# Mutating a minibinder against a WYL domain-containing protein

The target is a WYL domain-containing protein from Pirellula sp. SH-Sr6A.

Target sequence: MELNGGKGRAMNAKEMVAINRAMQNPDDLVVQLQYIDKAGIITERVISPIRWLGGQSLLALCLCRETPRRFELARCSQIRLVRADDVLMPVPIRTIESATSLEPCLT

Starting binder sequence: SLRRKVQRLRIRAGREFADFVGRYPEDFRRLRRMLERMLAFLARAMRGELAGLSPEQVDAVLEGMFHAFKREVRAATREKRRQQ

In silico complex, binder last:
């Protein structure tokens, strides 16, 4: 159960394509992902990617806070595209679980 | 619809601000305040709290705020280039 769903880790090609599509089509597409912070807290975020930073991080607008943010790629998971028109801002930040709890990820 | 126009403007304005911060990670409080004011105006428009403004007037105010914001981003970019 504590299966290594934290693939965090090199981002695979499918995830990179999704991020690039949203980056190139910001009026139409945004990205939903799970992000683990330094404290080990996992939250669900919706972002608009702006550009890659140095191969290991991503500059994006966080639609949850409507502020710029650097996202470390190794801390990102569950990346999927979402239509921008389906997002109602402000997007609430939803805590999923603390990494220290080790509760199984069942998604 | 107004909801979709607001969402697209929020994303576009936010990305302009974020791109500037990504290039020049120094203090950006003035640009942040301009963005926050624009977004606050949009939020009030969505809630119907802008008494006496027609949709056309709301659009004109938003366009003006966005143009002013873009102008300030460009001016700040020029100033940073002069310092480097």
């Amino acid at each position: 159960m504590e299966l290594n769903g934290g693939k965090g880790r090199a981002m695979n090609a499918k995830e990179m394509v999704a991020i690039n599509r949203a980056m190139q089509n910001p009026d139409d597409l945004v990205v939903q992902l799970q992000y683990i912070d330094k404290a080990g807290i996992i939250t669900e975020r919706v972002i608009s990617p702006i550009r890659w930073l140095g191969g290991q991080s991503l500059l994006a607008l966080c639609l949850c806070r409507e502020t710029p943010r650097r996202f470390e790629l190794a801390r990102c998971s569950q990346i999927r595209l979402v239509r921008a028109d389906d997002v109602l801002m402000p997007v609430p930040i939803r805590t999923i679980e603390s990494a220290t709890s080790l509760e199984p990820c069942l998604t | 619809s107004l909801r979709r126009k607001v969402q697209r403007l929020r994303i576009r304005a936010g990305r302009e601000f974020a791109d500037f911060v990504g290039r020049y990670p120094e203090d950006f409080r003035r640009l942040r305040r301009m963005l926050e004011r624009m977004l606050a105006f949009l939020a009030r428009a969505m809630r119907g709290e802008l008494a006496g403004l027609s949709p056309e007037q709301v659009d004109a105010v938003l366009e003006g705020m966005f143009h002013a914001f873009k102008r300030e981003v460009r001016a700040a970019t020029r100033e940073k280039r002069r310092q480097q």

All structures here are computed, so every effect on binding is a prediction rather than a measurement.

## I11F/G14K/R23A/R29A

With I11F/G14K/R23A/R29A, the modelled interaction gets stronger. The starting binder cannot be placed reliably, whereas this variant docks through its first helix. F11 nestles against target P26, S48, L61 and L63, a mostly nonpolar patch suited to an aromatic ring. K14 lies along target L61 and forms a salt bridge with E66. A23 only grazes target R51, and A29, in the second helix, makes no lasting contact.

F11 and K14 are plausible contributors, though neither is tested alone here. This variant becomes the template, the best design so far and the basis for further mutations.

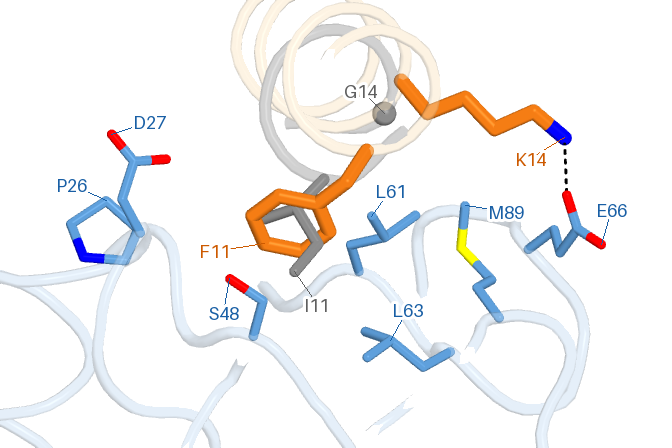
I11F and G14K near target P26, L61, L63 and E66, with old side chains in gray, new ones in orange and target residues in blue. Throughout, dashed lines are the polar contacts of just the one model drawn; the text follows the consensus of the predictions, so the two can differ.

## R4G/K14V/D19S/A23Q

Predicted affinity falls with R4G/K14V/D19S/A23Q, and the binder loses its defined position. In the template, R4 and A23 merely brush the target, but K14 pairs with target E66, while D19 rests on target I50 and pairs with R51. Valine and serine cannot form these salt bridges, which may explain the decline. The template is kept.

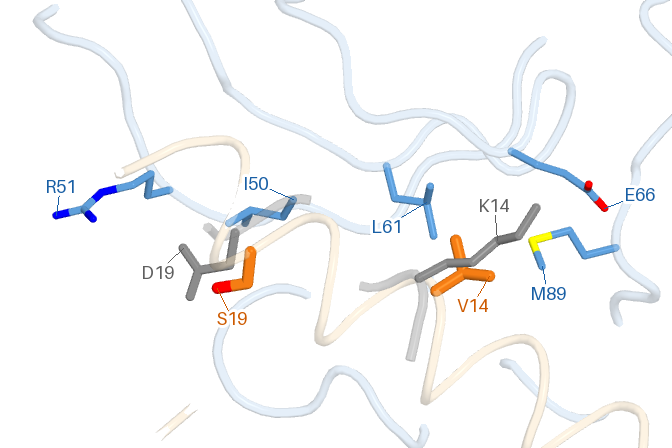
K14V and D19S, shown with target I50, R51, L61 and E66.

## Q7H/G22H/M46A/F66W

Q7H/G22H/M46A/F66W is predicted to boost binding. Q7 touches only L88 in a target loop; H7 also reaches M89 and hydrogen-bonds to its backbone. H22 puts a ring against target L59, which glycine hardly reaches. Binder positions 46 and 66, in the second and third helices, have no stable target contact before or after.

Elsewhere, binder R4 gains a hydrogen bond to the target V87 backbone and R15 meets target L61, although K14 loses its salt bridge. The histidines are the likeliest contributors, and all four mutations enter the template.

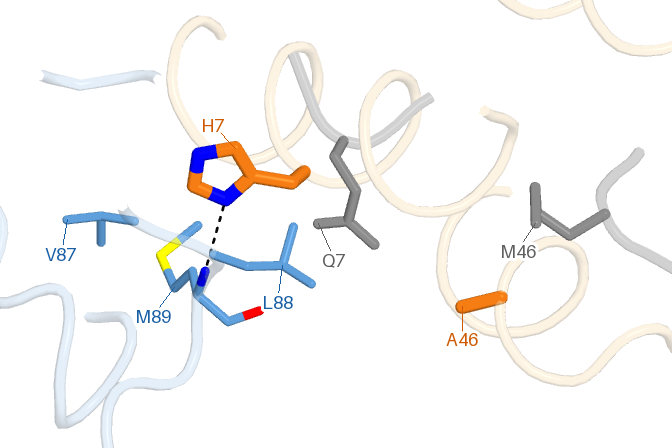
Q7H and M46A, with target V87, L88 and M89 drawn.

## R4Y/H7L/R15K/D19T

R4Y/H7L/R15K/D19T is computed to be highly unfavorable, leaving no dependable docking arrangement. In the template, R4 hydrogen-bonds to the backbone of target D85 and V87, and H7 to that of M89. R15 hydrogen-bonds to target S48 and the P49 backbone, while D19 pairs with target R51. Every replacement alters a polar contact, so the loss cannot be assigned to any one.

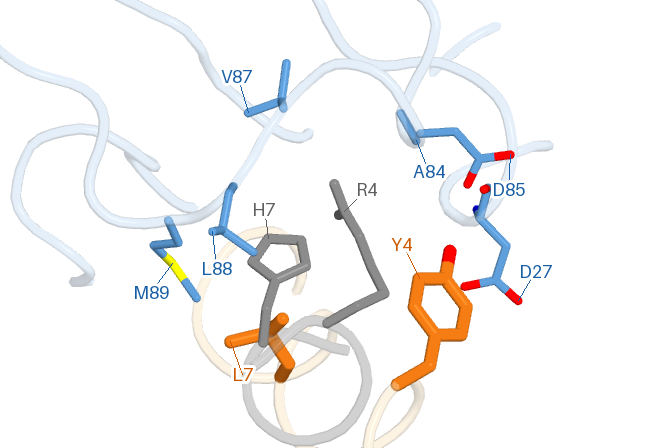
R4Y and H7L near target D85, V87, L88 and M89, with the variant laid onto the template's pose.

## R15A

R15A alone is expected to hurt binding severely. Besides its hydrogen bonds to target S48 and P49, the arginine lies against P26, I50 and L61. With alanine, the binder has no reliable placement. R15 therefore appears to be an anchor, its long chain covering nonpolar surface while its guanidinium tip bonds to a target strand. It stays in the template.

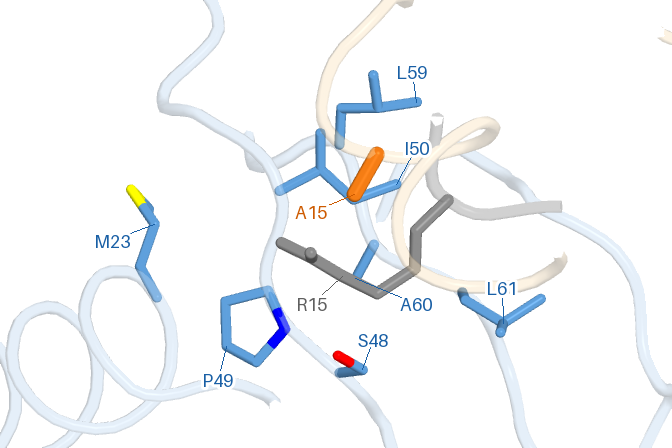
R15A beside target S48, P49, I50 and L61, with the variant superposed on the template's pose.

## E16L

Predicted affinity rises with E16L. Neither side chain holds a contact with the target, yet neighbors on the first helix gain interactions: R8 forms a salt bridge with target D27, R10 hydrogen-bonds to the target M89 backbone, and K14 recovers its salt bridge with target E66. The effect seems indirect. Leucine may steady the helix, or removing a negative charge may suit the target's acidic residues. L16 is carried forward.

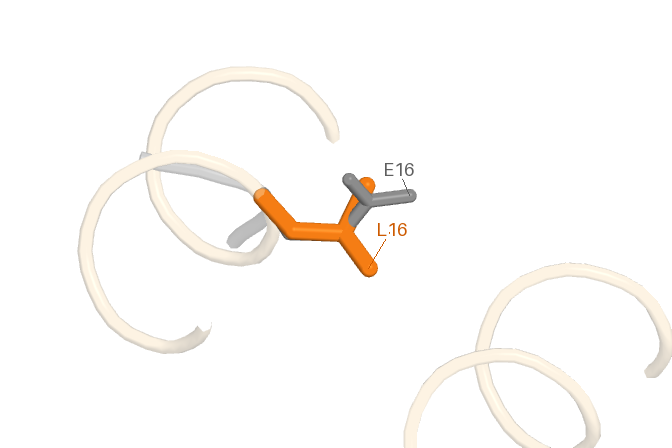
E16L, with no target residue near enough to be drawn.

## R4S/F11L

The modelled interaction gets much weaker with R4S/F11L, and the docking becomes uncertain. Serine is probably too short to reproduce R4's hydrogen bonds to the target D85 and V87 backbone. Leucine remains hydrophobic but lacks the broad face that F11 presents to target P26, S48, L61, L63 and M89. Either loss could be responsible, and both mutations are discarded.

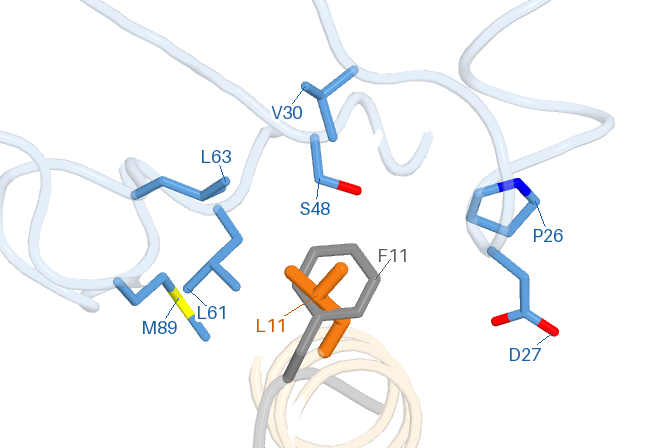
F11L among target P26, S48, L61, L63 and M89.

## R4D/H7I/F11H/R15Y

R4D/H7I/F11H/R15Y is predicted to diminish binding sharply, and no trustworthy pose emerges. D4 puts a negative charge where arginine meets target D85, and I7 has no side-chain group to bond with the target M89 backbone. H11 offers a more polar ring to the leucine-rich patch, while Y15 lacks the guanidinium that engages target S48 and P49. Their separate costs are unknown, and the template stands.

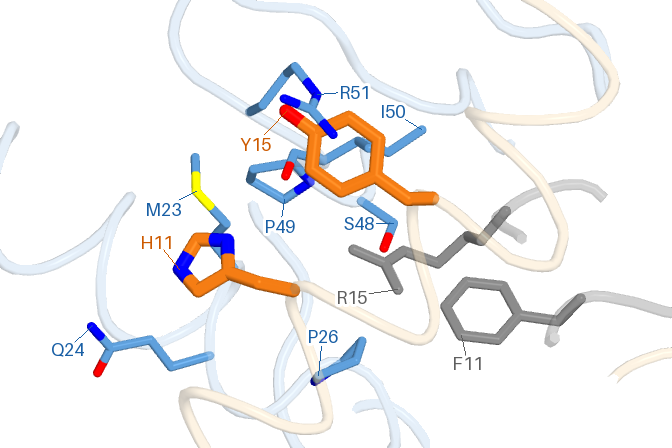
F11H and R15Y near target P26, S48, P49 and I50, with the variant overlaid on the template's pose.

## R10K

Although it preserves charge, R10K lowers predicted affinity. Lysine keeps the salt bridge with target E66 but gives up both the contact with M89 and the hydrogen bond to its backbone. Binder R8 also loses its pairing with target D27. Arginine's broad, branched tip seems able to serve E66 and M89 together in a way that lysine's amino group does not. R10 is retained.

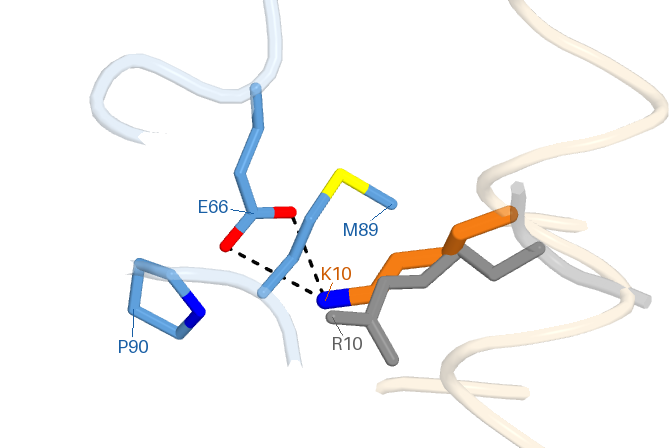
R10K beside target E66, M89 and P90.

## K14R

The opposite exchange, K14R, is also computed to be unfavorable. Like lysine, arginine touches target L61 and hydrogen-bonds to the E66 backbone, but the salt bridge with E66 disappears. Binder R10, a helical turn away, loses its hydrogen bond to target M89. The larger group may fit poorly where positions 10 and 14 converge on the same glutamate, so K14 remains.

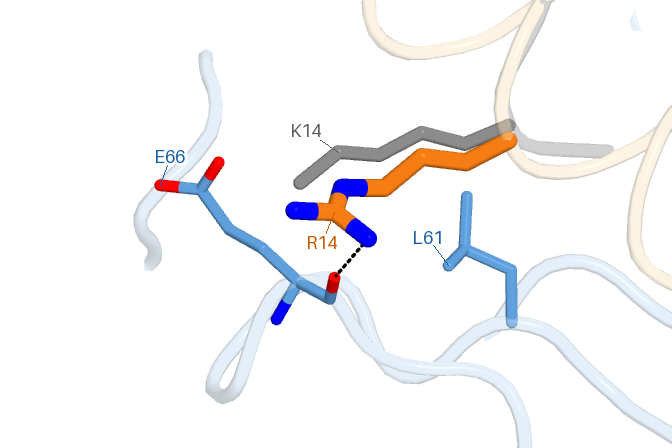
K14R next to target L61 and E66.

## R4N/H7M

R4N/H7M is expected to hurt binding greatly. N4 keeps none of arginine's contacts with target D85, V87 and L88. M7 only skims target M89, without histidine's hydrogen bond. The loss spreads along the binder helix: R3 leaves target L88, R8 parts from D27, and R10 no longer bonds to the M89 backbone. Together, R4 and H7 appear to fasten this end of the helix, and both are kept.

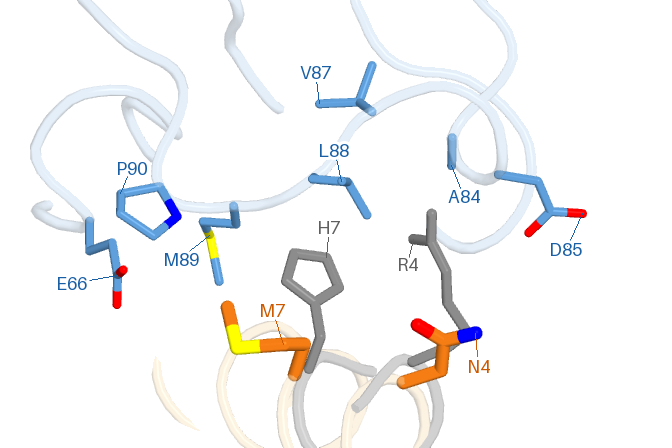
H7M and R4N alongside target D85, V87, L88 and M89.

## R3Y/R12A/R15A/H22P

Predicted affinity falls steeply with R3Y/R12A/R15A/H22P, and the binder finds no convincing position. In the template, R3 leans on target L88, R12 pairs with D27, and H22 covers R51, L53 and L59. Alanine cannot form R12's salt bridge, and proline may distort the helix. However, R15A causes a large predicted loss by itself, so this rejected variant says little about the other mutations.

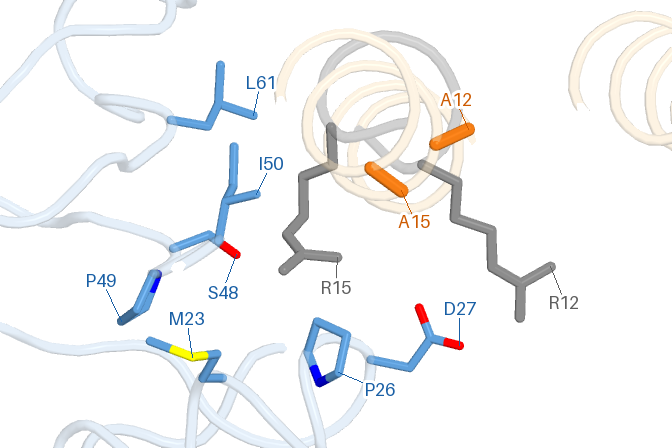
R15A and R12A near target D27, S48, P49 and I50, with the variant placed on the template's pose.

## R4Q/R10W/F11K/K14G

With R4Q/R10W/F11K/K14G, the modelled interaction gets far weaker, and its geometry is no longer well defined. W10 and G14 remove the charges that pair with target E66. K11 brings a charge to the nonpolar patch around target L61 and L63, and Q4 shortens the side chain that reaches the target D85 and V87 backbone. Any of these could contribute, and none is adopted.

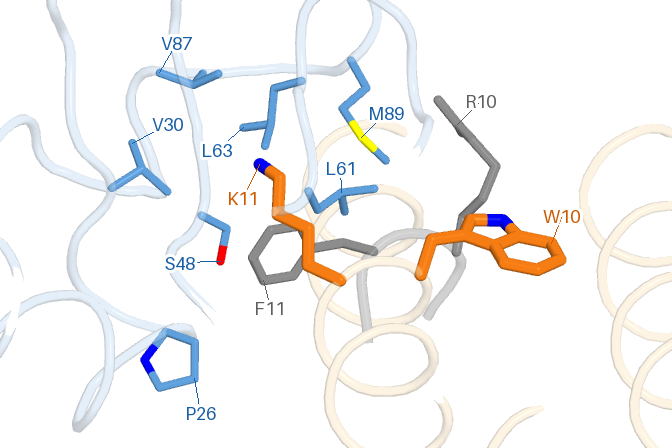
F11K and R10W near target P26, L61, L63 and M89, with the variant laid onto the template's pose.

## A23R/E79R

A23R/E79R is expected to help binding. A23 has no persistent target contact in the template, whereas the restored arginine lies against target R51, despite their like charges. Position 79, in the third helix, makes no stable contact as either residue.

The contacts do not readily explain the gain. Arginines can stack, and the added positive charge might suit the target's acidic residues, but neither mutation is isolated. Both join the template.

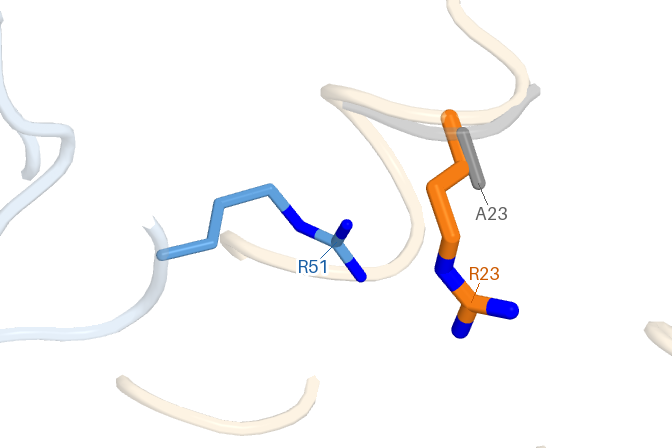
A23R beside target R51.

## R15D

R15D is computed to be strongly unfavorable. The binder adopts a different pose, in which aspartate has no lasting target contact. Short and negatively charged, it can neither cover target P26, I50 and L61 as arginine does nor donate a side-chain hydrogen bond to the P49 backbone. Together with R15A, this suggests that the site needs arginine's reach and hydrogen-bond donors, so R15 is preserved.

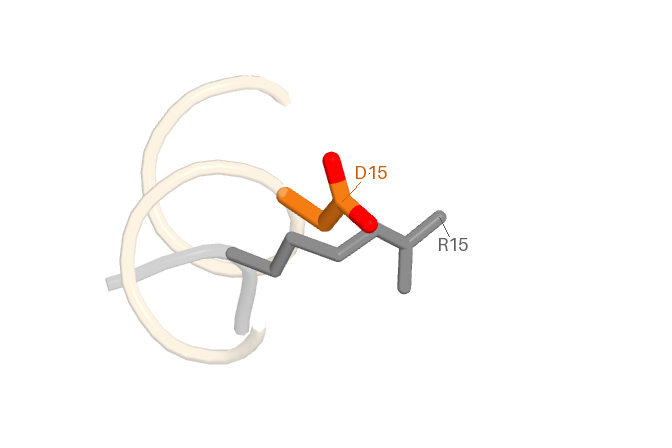
R15D, with the template binder laid onto the new pose and no target residue close enough to be drawn.

## R3M/R12E

R3M/R12E is predicted to diminish binding substantially. M3 scarcely reaches target L88, on which arginine rests. E12 replaces the salt bridge to target D27 with a close approach of negative charges, and neighboring binder F11 loses contact with target P26. Repulsion from this loop is a plausible cause, although R3M may share the cost. The template is unchanged.

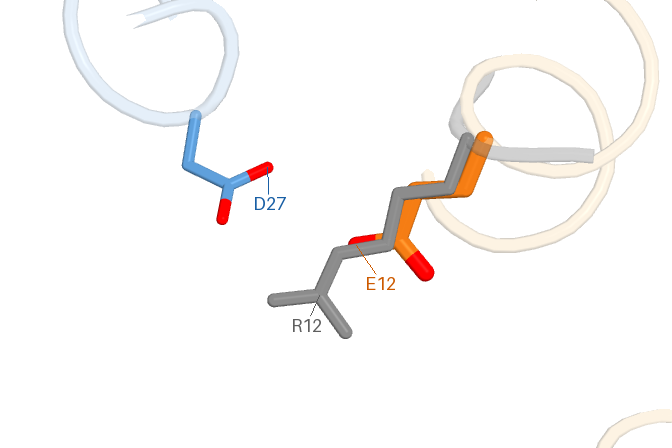
R12E next to target D27.

## R4K/R12L/K14R/R23M

Predicted affinity drops sharply with R4K/R12L/K14R/R23M, and the complex cannot be modelled with confidence. L12 cannot pair with target D27, K4 may not reproduce arginine's bonds to the target D85 and V87 backbone, and M23 replaces the arginine lying against target R51. K14R is unfavorable alone, but less so, suggesting that the other mutations add to the loss. The variant is set aside.

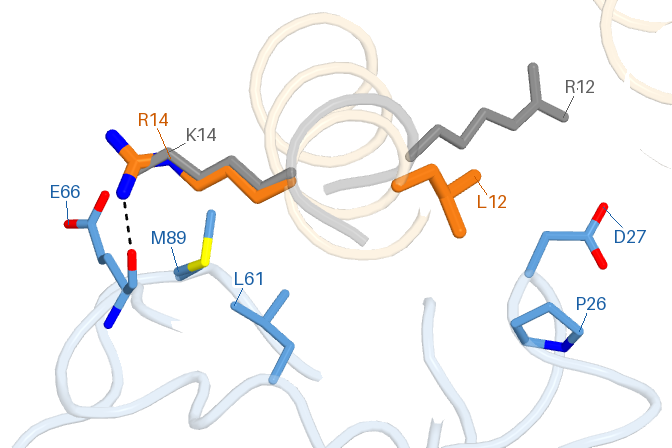
K14R and R12L, shown with target P26, D27, L61 and E66.

## The best design

The template produced by A23R/E79R is the best overall, with a confidently modelled interface and far stronger predicted binding than the starting binder. It carries Q7H/I11F/G14K/E16L/G22H/R29A/M46A/F66W/E79R, and position 23 is back to arginine.

Final binder sequence: SLRRKVHRLRFRAKRLFADFVHRYPEDFARLRRMLERMLAFLARAARGELAGLSPEQVDAVLEGMWHAFKREVRAATRRKRRQQ

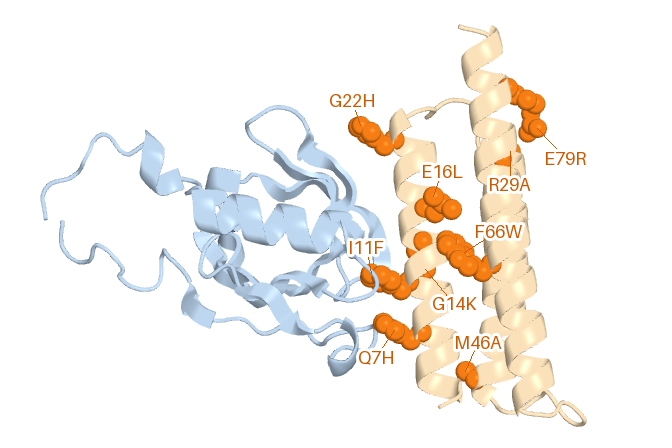
The whole final complex, with the target in pale blue, the binder in pale orange and side chains that differ from the start as orange spheres.

## What this target wants from a binder

The predictions favor a single helix that combines a hydrophobic center with long, mostly basic side chains. Single mutations give the clearest guidance: arginine at binder position 15 to engage target S48, P49 and I50, and arginine at 10 with lysine at 14 around target E66. Leucine is preferred to glutamate at 16, although it makes no stable target contact.

Combined mutations and modelled contacts suggest the rest. The target patch of P26, V30, L61 and L63 suits phenylalanine at 11. The D85–M89 stretch suits arginines at 3 and 4 and histidine at 7, the latter two bonding to its backbone. Target D27 pairs with arginines at 8 and 12. At the other end, binder D19 pairs with target R51, while H22 covers target L53 and L59.

The predictions argue against shortening R15, placing an acidic residue opposite target D27, or replacing R4 and H7 together with residues that lose their hydrogen bonds. They also discourage treating lysine and arginine as interchangeable: around target E66, side-chain shape appears to matter even when charge is conserved.